# Minibinder design against a bacterial carrier domain-containing protein

The binder covers a largely helical surface of its target, a bacterial carrier domain-containing protein, where a hydrophobic patch is bordered by acidic side chains and loops.

Target sequence: MRYAAMPPDFLKEETAMNDATIELESALEDKLRAFLVRLLKLDEDQPLPADADLIQQIGLDSIEAFDAIATLHELLDAVIPENFNPKVVNSIRTLARYVLDAFGDEAARRFVALDLETVTAFDAEEDL

The binder has 64 residues and meets this surface with its second and third helices and the loop between them.

Starting sequence: RSFIEVLEEIAKQFPKEFQEKAYRMIRIFRLFAKEMGEPESEEAEKKFIKLFIKRLKRLIRRKQ

Predicted complex (target, then binder):
Amino acid sequence: MRYAAMPPDFLKEETAMNDATIELESALEDKLRAFLVRLLKLDEDQPLPADADLIQQIGLDSIEAFDAIATLHELLDAVIPENFNPKVVNSIRTLARYVLDAFGDEAARRFVALDLETVTAFDAEEDL
Amino acid sequence: RSFIEVLEEIAKQFPKEFQEKAYRMIRIFRLFAKEMGEPESEEAEKKFIKLFIKRLKRLIRRKQ
């Protein structure tokens, strides 16, 4: 079936950014914020807007960026792609867009539903 | 020796079936190091080595 008869809804225009997608992206941003706070042991009272540059806002360095990306993929049961773009960690918003683009809505919903206890447990598990 | 070479030496000490995963982690870290800089102190290097080893041990503990 060609989509010529119903083109507006599948072309990633205004309908691609429908209310459900906007709500999912917002929930994902909120979850990613909580994820970073727990993983990096940030001050819970520190403002962390979704569009803020993480290097500027929290002093994100290469070690923390690696830890965040590696842990994110582990929680998603996924492998970091060989062509991974490190600018994905520029902000919570770019991270959210990455999750949606790379893994789709279903995976994003699973991540939103995760209990983040396992994130904190990474530091609590003795590695030696 | 470079910091990257140290990480590669550590990766070789792990079971062979996990070495490719270790090398992949090193490649990803290099991408971040290019954007944000490599660790510039011995303390920062030690911090990453601990993290790297911890993640490799987690992979082994998961039986894959």

Every structure and outcome here is computed rather than measured, with effects judged by comparing predicted interfaces. Each trial makes two replacements in the best design so far, called the parent. Replacements always refer to the binder.

1. When introduced into the starting binder, R24N and I60V improve predicted binding. In helix 2, Asn24 gives up the arginine's salt bridge to target Glu82 and only grazes target Ile80, while binder Arg27 gains a hydrogen bond to the Glu82 backbone. Position 60 in helix 3 makes no lasting contact either way. The contacts do not clearly explain the gain. Both replacements are carried forward.

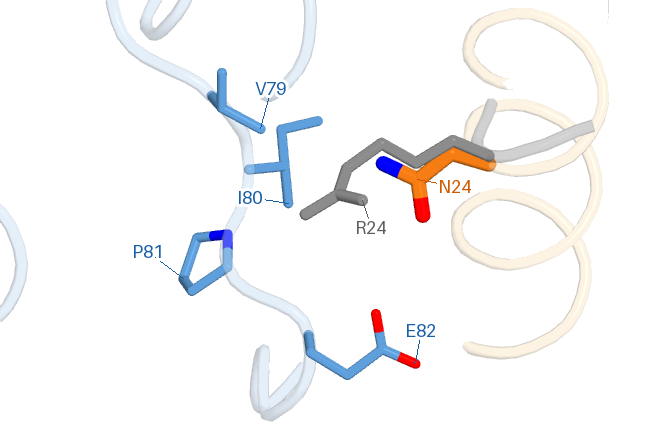
R24N beside target Val79, Ile80 and Glu82, with the old side chain gray, the new one orange and target residues blue. In every panel, a dashed line is a polar contact in that particular model; only those that persist from model to model count as bonds in the text.

2. L31W with P39Y is predicted to be detrimental to binding, relative to the parent. Trp31 in helix 2 touches target Lys87 as well as Pro86, while Tyr39 in the loop finds no partner. Binder Phe32 loses target Phe84, and binder Gly37 loses its hydrogen bond to target Ser62, so the added bulk may unsettle neighboring contacts. The parent stays.

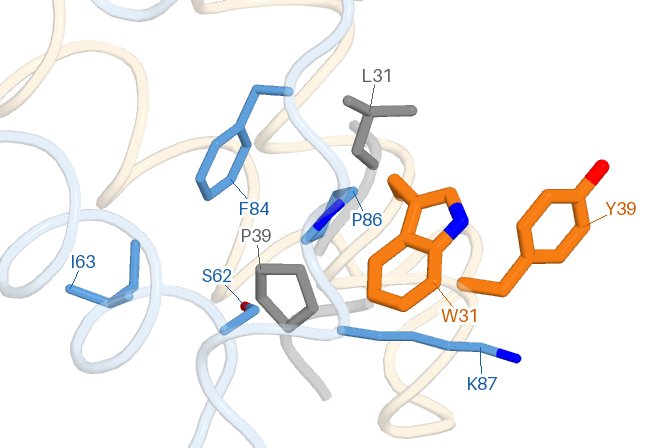
L31W and P39Y with target Ser62, Ile63, Phe84, Pro86 and Lys87.

3. In the models, the F29H and F32W variant seems to bind far less strongly than the parent. Both positions face the hydrophobic patch from helix 2. His29 loses target Phe66, while Trp32 keeps most of the old contacts and adds a hydrogen bond to the backbone of target Pro86. Lost nonpolar packing or crowding by the larger ring could be responsible. Neither is kept.

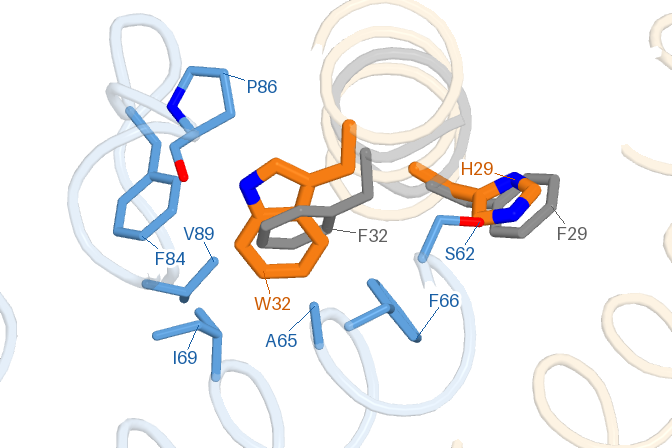
F32W and F29H with target Ser62, Phe66, Phe84 and Pro86.

4. For the binder in complex with the target, F32D with F48M is computed to be a strongly affinity-reducing change. Asp32 loses target Ile69, Phe84, Pro86 and Val89, whereas Met48 in helix 3 still lies against target Ile63 and Phe66. A short, charged side chain in a hydrophobic site is the likelier cause, though it is not tested alone. Both are dropped.

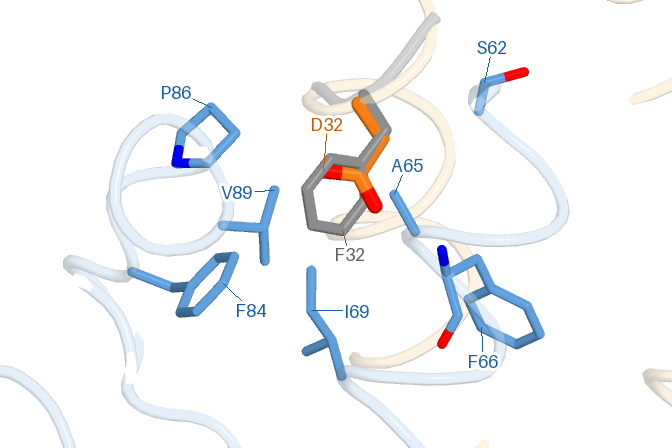
F32D among target Ala65, Phe66, Ile69, Phe84, Pro86 and Val89.

5. Against the target, E20Q with R55K makes for a better binder in the predictions. Position 20 in helix 2 stays off the interface. Lys55 in helix 3 keeps the salt bridge to target Asp67 and the hydrogen bond to Thr71, but lets go of target Phe66 and Glu74. Binder Arg27 gains a hydrogen bond to the backbone of target Pro81, and binder Lys47 reaches target Ile63, so the benefit may be indirect. Both replacements join the parent.

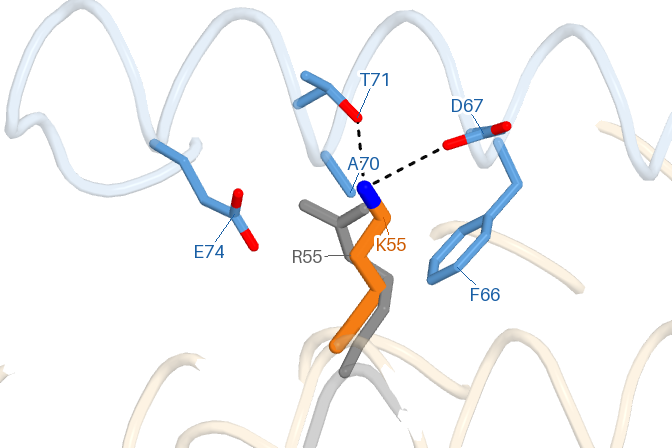
R55K with target Phe66, Asp67, Ala70, Thr71 and Glu74.

6. This trial evaluates R27F with F48H, and the binder is predicted to bind far more weakly than the parent. Phe27 cannot make the arginine's hydrogen bonds to the target backbone at Pro81 and Glu82. The more polar His48 holds target Ile63 but loses Phe66. Each interface helix thus gives up a contact that may matter, and the parent stands.

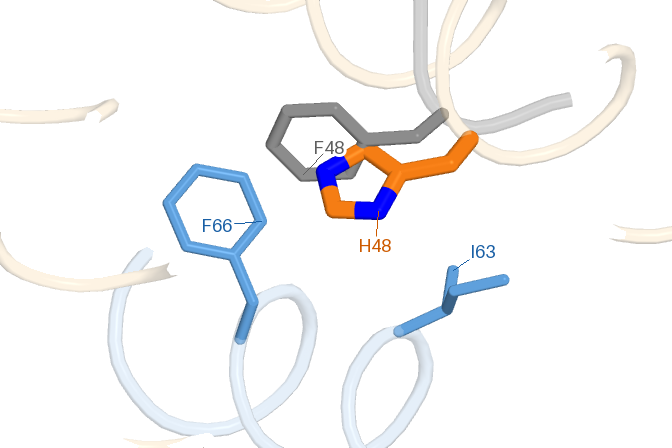
F48H beside target Ile63 and Phe66.

7. When introduced into the parent, I28V and F32Y impair modelled binding. Val28 in helix 2 adds contacts with target Phe66 and Ile69. Tyr32 hydrogen-bonds to the backbone of target Pro86 but leaves Phe66. Accommodating the hydroxyl may pull the ring out of position, although the smaller valine could also contribute. The pair is discarded.

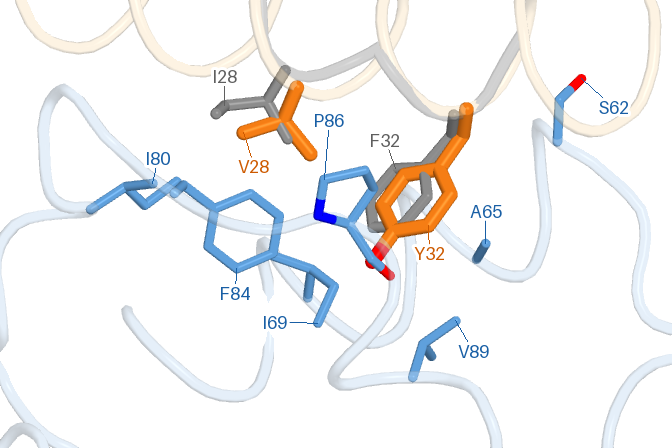
F32Y and I28V with target Ile69, Ile80, Phe84 and Pro86.

8. K47P with L51Y is expected to be highly detrimental to binding, relative to the parent. In helix 3, Pro47 retains only a glancing contact with target Ile63. Tyr51 stays against target Phe66 and Asp67 and adds a hydrogen bond to the latter, while binder Lys55 loses target Ala70. Proline lacks the backbone hydrogen that holds a helix together, so distortion is a plausible cause. Neither is kept.

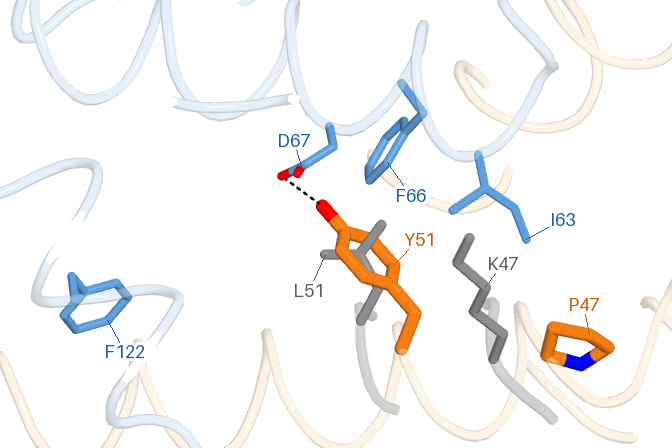
L51Y and K47P with target Ile63, Phe66, Asp67 and Phe122.

9. It seems from the predictions that the F48R and K55E variant binds much less strongly than the parent. Arg48 loses target Phe66 and brings a charge to the hydrophobic patch. Glu55 forfeits the salt bridge and places a negative charge near target Asp67 and Glu74. Repulsion and poorer packing probably both count, and the parent is retained.

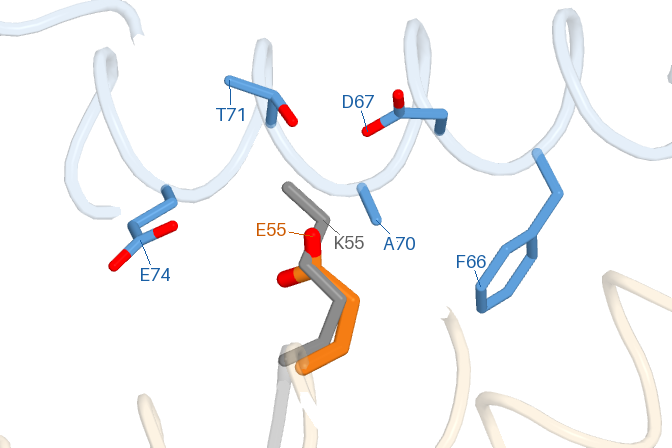
K55E with target Asp67, Ala70, Thr71 and Glu74.

10. In the modelled complex, P39K with L51M is a roughly affinity-neutral change. Lys39 in the loop makes no stable contact. Met51 keeps the leucine's partners and also reaches target Ile63 and Phe122, suggesting that a flexible nonpolar chain fits here. Binder Glu38 takes over from Gly37 in hydrogen bonding to target Ser62. With no net gain, the parent stays.

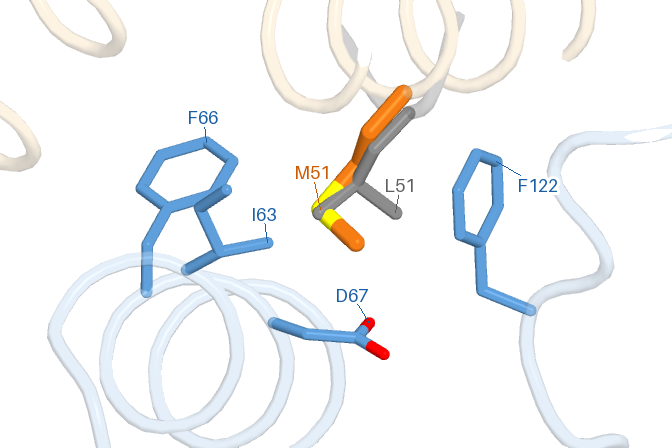
L51M with target Ile63, Phe66, Asp67 and Phe122.

11. A33L with G37V makes for a worse predicted binder. Position 33 in helix 2 only brushes target Ser62 with either side chain. In the loop, Val37 loses the glycine's backbone hydrogen bond to that serine. Glycine may allow a turn that branched valine adopts poorly. Both replacements are dropped.

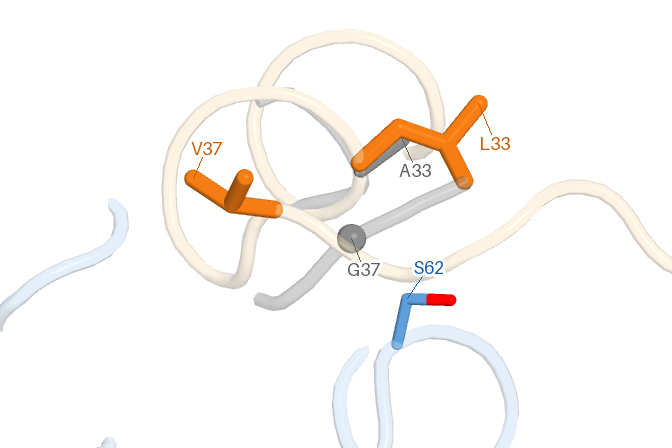
A33L and G37V near target Ser62.

12. Evaluated together, F48H and L51V give a binder predicted to bind far more weakly than the parent. Both His48 and the shorter Val51 lose target Phe66, and binder Phe52 moves into contact with it. As in trial 6, histidine at 48 accompanies a large loss, which suggests that nonpolar cover of this target ring matters. The parent stands.

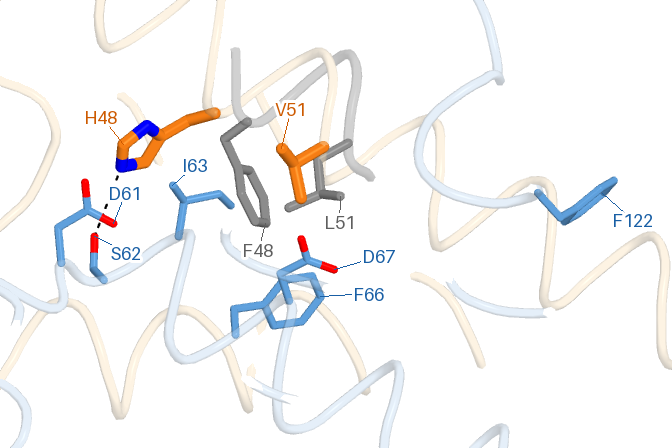
L51V and F48H with target Ile63, Phe66, Asp67 and Phe122.

13. When introduced into the parent, L31A and R58K have essentially no effect on predicted binding. Ala31 still touches target Pro86, so a large side chain seems unnecessary there. In helix 3, Lys58 and Lys55 both form salt bridges with target Glu74, while binder Arg27 loses its bond to target Pro81. These shifts may cancel, or exposed salt bridges may add little. Neither replacement is kept.

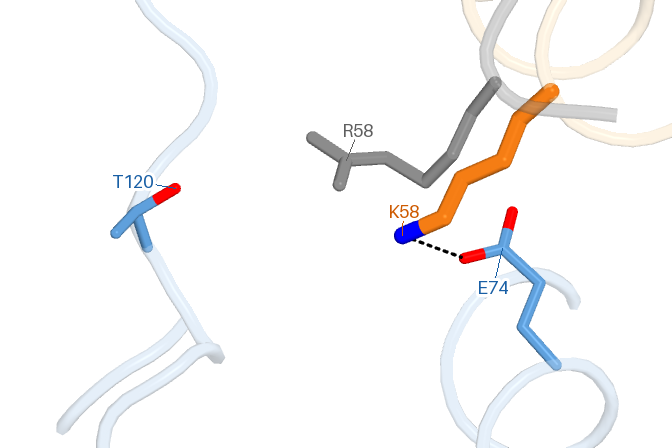
R58K with target Glu74 and Thr120.

14. Relative to the parent, R27M with F32M is computed to be detrimental to binding. Met27 loses the hydrogen bonds to the target backbone at Pro81 and Glu82. Met32 covers most of the old site but misses target Phe66. Either loss could account for the result, and the parent is unchanged.

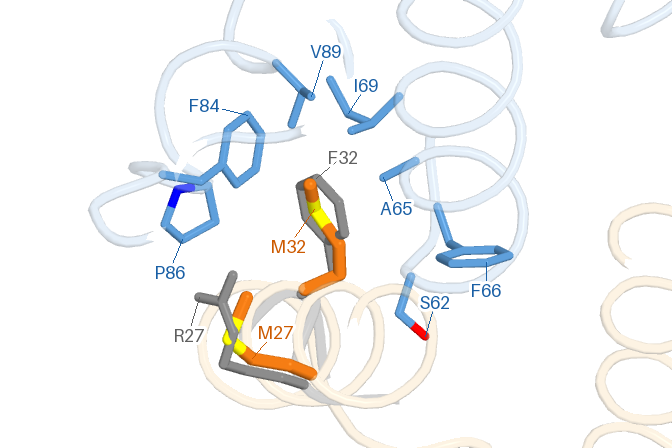
F32M and R27M with target Ala65, Phe66, Ile69, Phe84 and Pro86.

15. The F32L and M36I variant appears, in the models, to bind more strongly than the parent. Leu32 releases target Ser62 and Ile69 but keeps Ala65, Phe66, Phe84, Pro86 and Val89. At the end of helix 2, Ile36 trades target Ala65 for Leu60. Binder Phe29 gains target Ile63, and binder Lys50 hydrogen-bonds to the backbone of target Ala124. The two branched side chains may let the binder seat more closely, and both are carried forward.

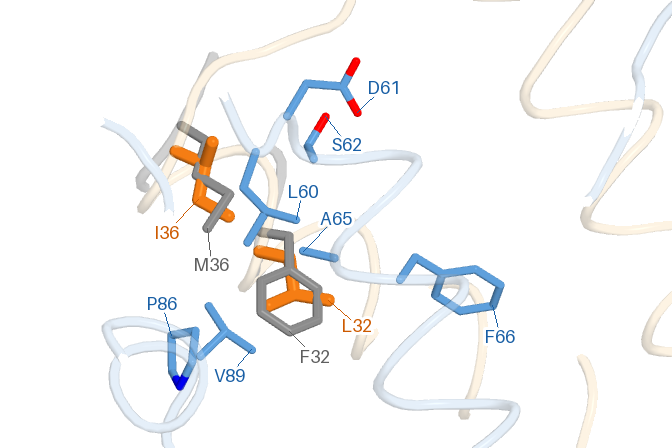
F32L and M36I with target Leu60, Ser62, Ala65, Phe66 and Pro86.

16. For the complex, I28L with F29L is predicted to be a strongly affinity-reducing change. Leu28 exchanges target Ile80 for Phe66 and Ile69. Leu29 hardly reaches target Phe66 and no longer rests on Ser62 or Ile63, and binder Leu32 loses target Phe84. Removing the broad ring at 29 probably leaves part of the patch uncovered. The pair is discarded.

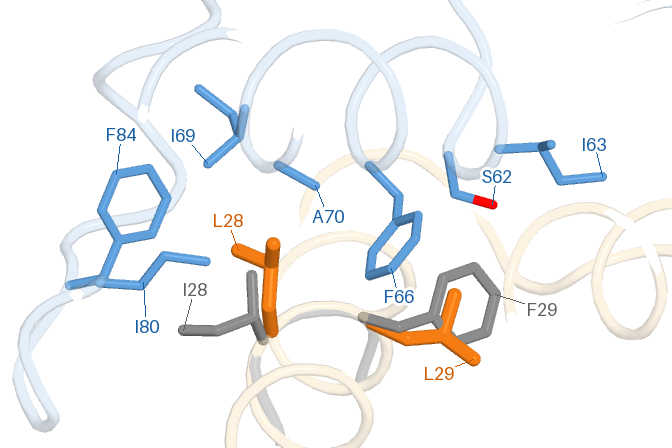
I28L and F29L with target Ser62, Ile63, Phe66, Ile69 and Ile80.

17. Against the target, L51V with R58H is expected to make for a worse binder. Val51 keeps target Phe66 and Asp67 but falls short of Phe122. His58 touches that residue instead, yet has no salt bridge to target Glu74, and binder Lys50 loses target Ala124. Shorter reach and lost charge may both contribute. The parent stays.

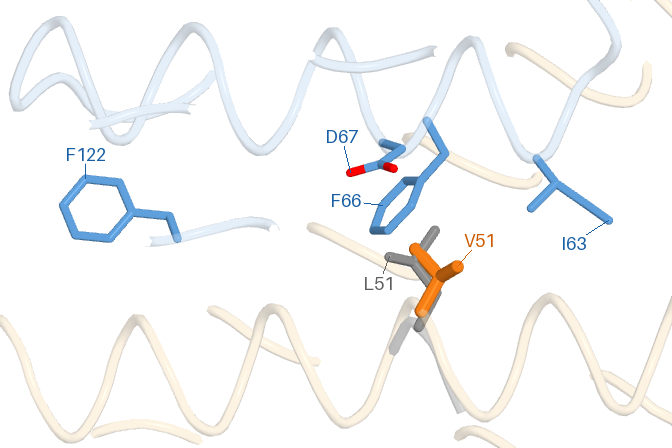
L51V with target Ile63, Phe66, Asp67 and Phe122.

18. This trial evaluates N24I with I28P, and the modelled binder binds more weakly than the parent. Ile24 only skims target Val79, and Pro28 keeps target Ile80 and Phe84. However, binder Phe29 and Lys47 both lose target Ile63, perhaps because proline bends helix 2 and shifts the binder. Neither is kept.

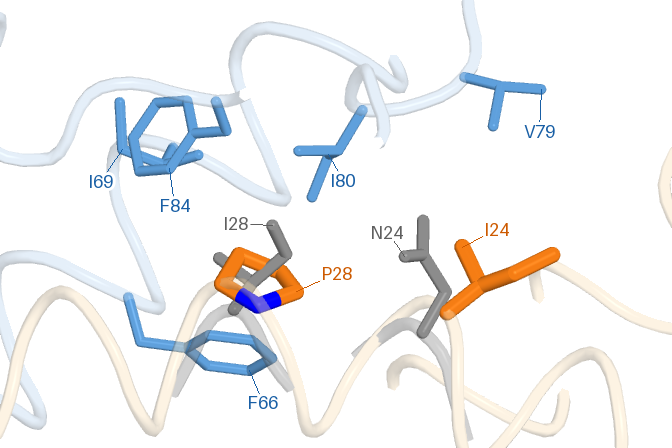
I28P and N24I with target Val79, Ile80 and Phe84.

19. When introduced into the parent, N24A and I28L leave predicted binding about the same. Ala24 sits clear of the target. Leu28 adds target Phe66, Ile69 and Ala70, perhaps offset as binder Arg27, Phe29 and Leu32 shed contacts. Since I28L is tolerated here, F29L is the likelier source of the large loss in trial 16. The parent is retained.

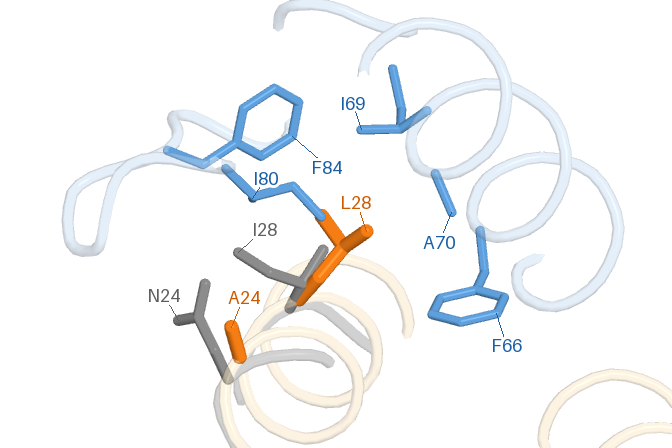
I28L and N24A with target Phe66, Ile69, Ala70, Ile80 and Phe84.

The best design comes from trial 15. It carries E20Q, R24N, F32L, M36I, R55K and I60V, and is predicted to bind far better than the starting design, with a confidently modelled interface.

Final sequence: RSFIEVLEEIAKQFPKEFQQKAYNMIRIFRLLAKEIGEPESEEAEKKFIKLFIKKLKRLVRRKQ

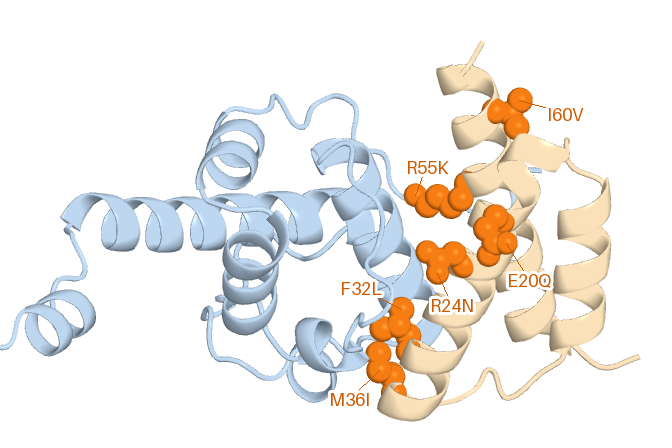
The whole final complex, with the target pale blue, the binder pale orange and side chains that differ from the start as orange spheres.

Against this target, the predictions favor nonpolar cover of the patch around its Ile63, Phe66, Phe84 and Pro86. Because replacements come in pairs, preferences at single positions are inferences. On the binder, the favored core has phenylalanine at 29 and 48, and Leu32 together with Ile36. Isoleucine or leucine suits position 28, and leucine or methionine suits 51.

Around that core, the predictions favor binder Arg27 for hydrogen bonds to the target backbone at Pro81 and Glu82, glycine at 37 beside target Ser62, and positive side chains at 55 and 58 facing target Asp67 and Glu74. Binder positions 24 and 31 tolerate alanine. The models disfavor polar or charged side chains at 29, 32 and 48, larger rings at 32, valine at 37 or 51, a negative charge at 55, and proline within either interface helix.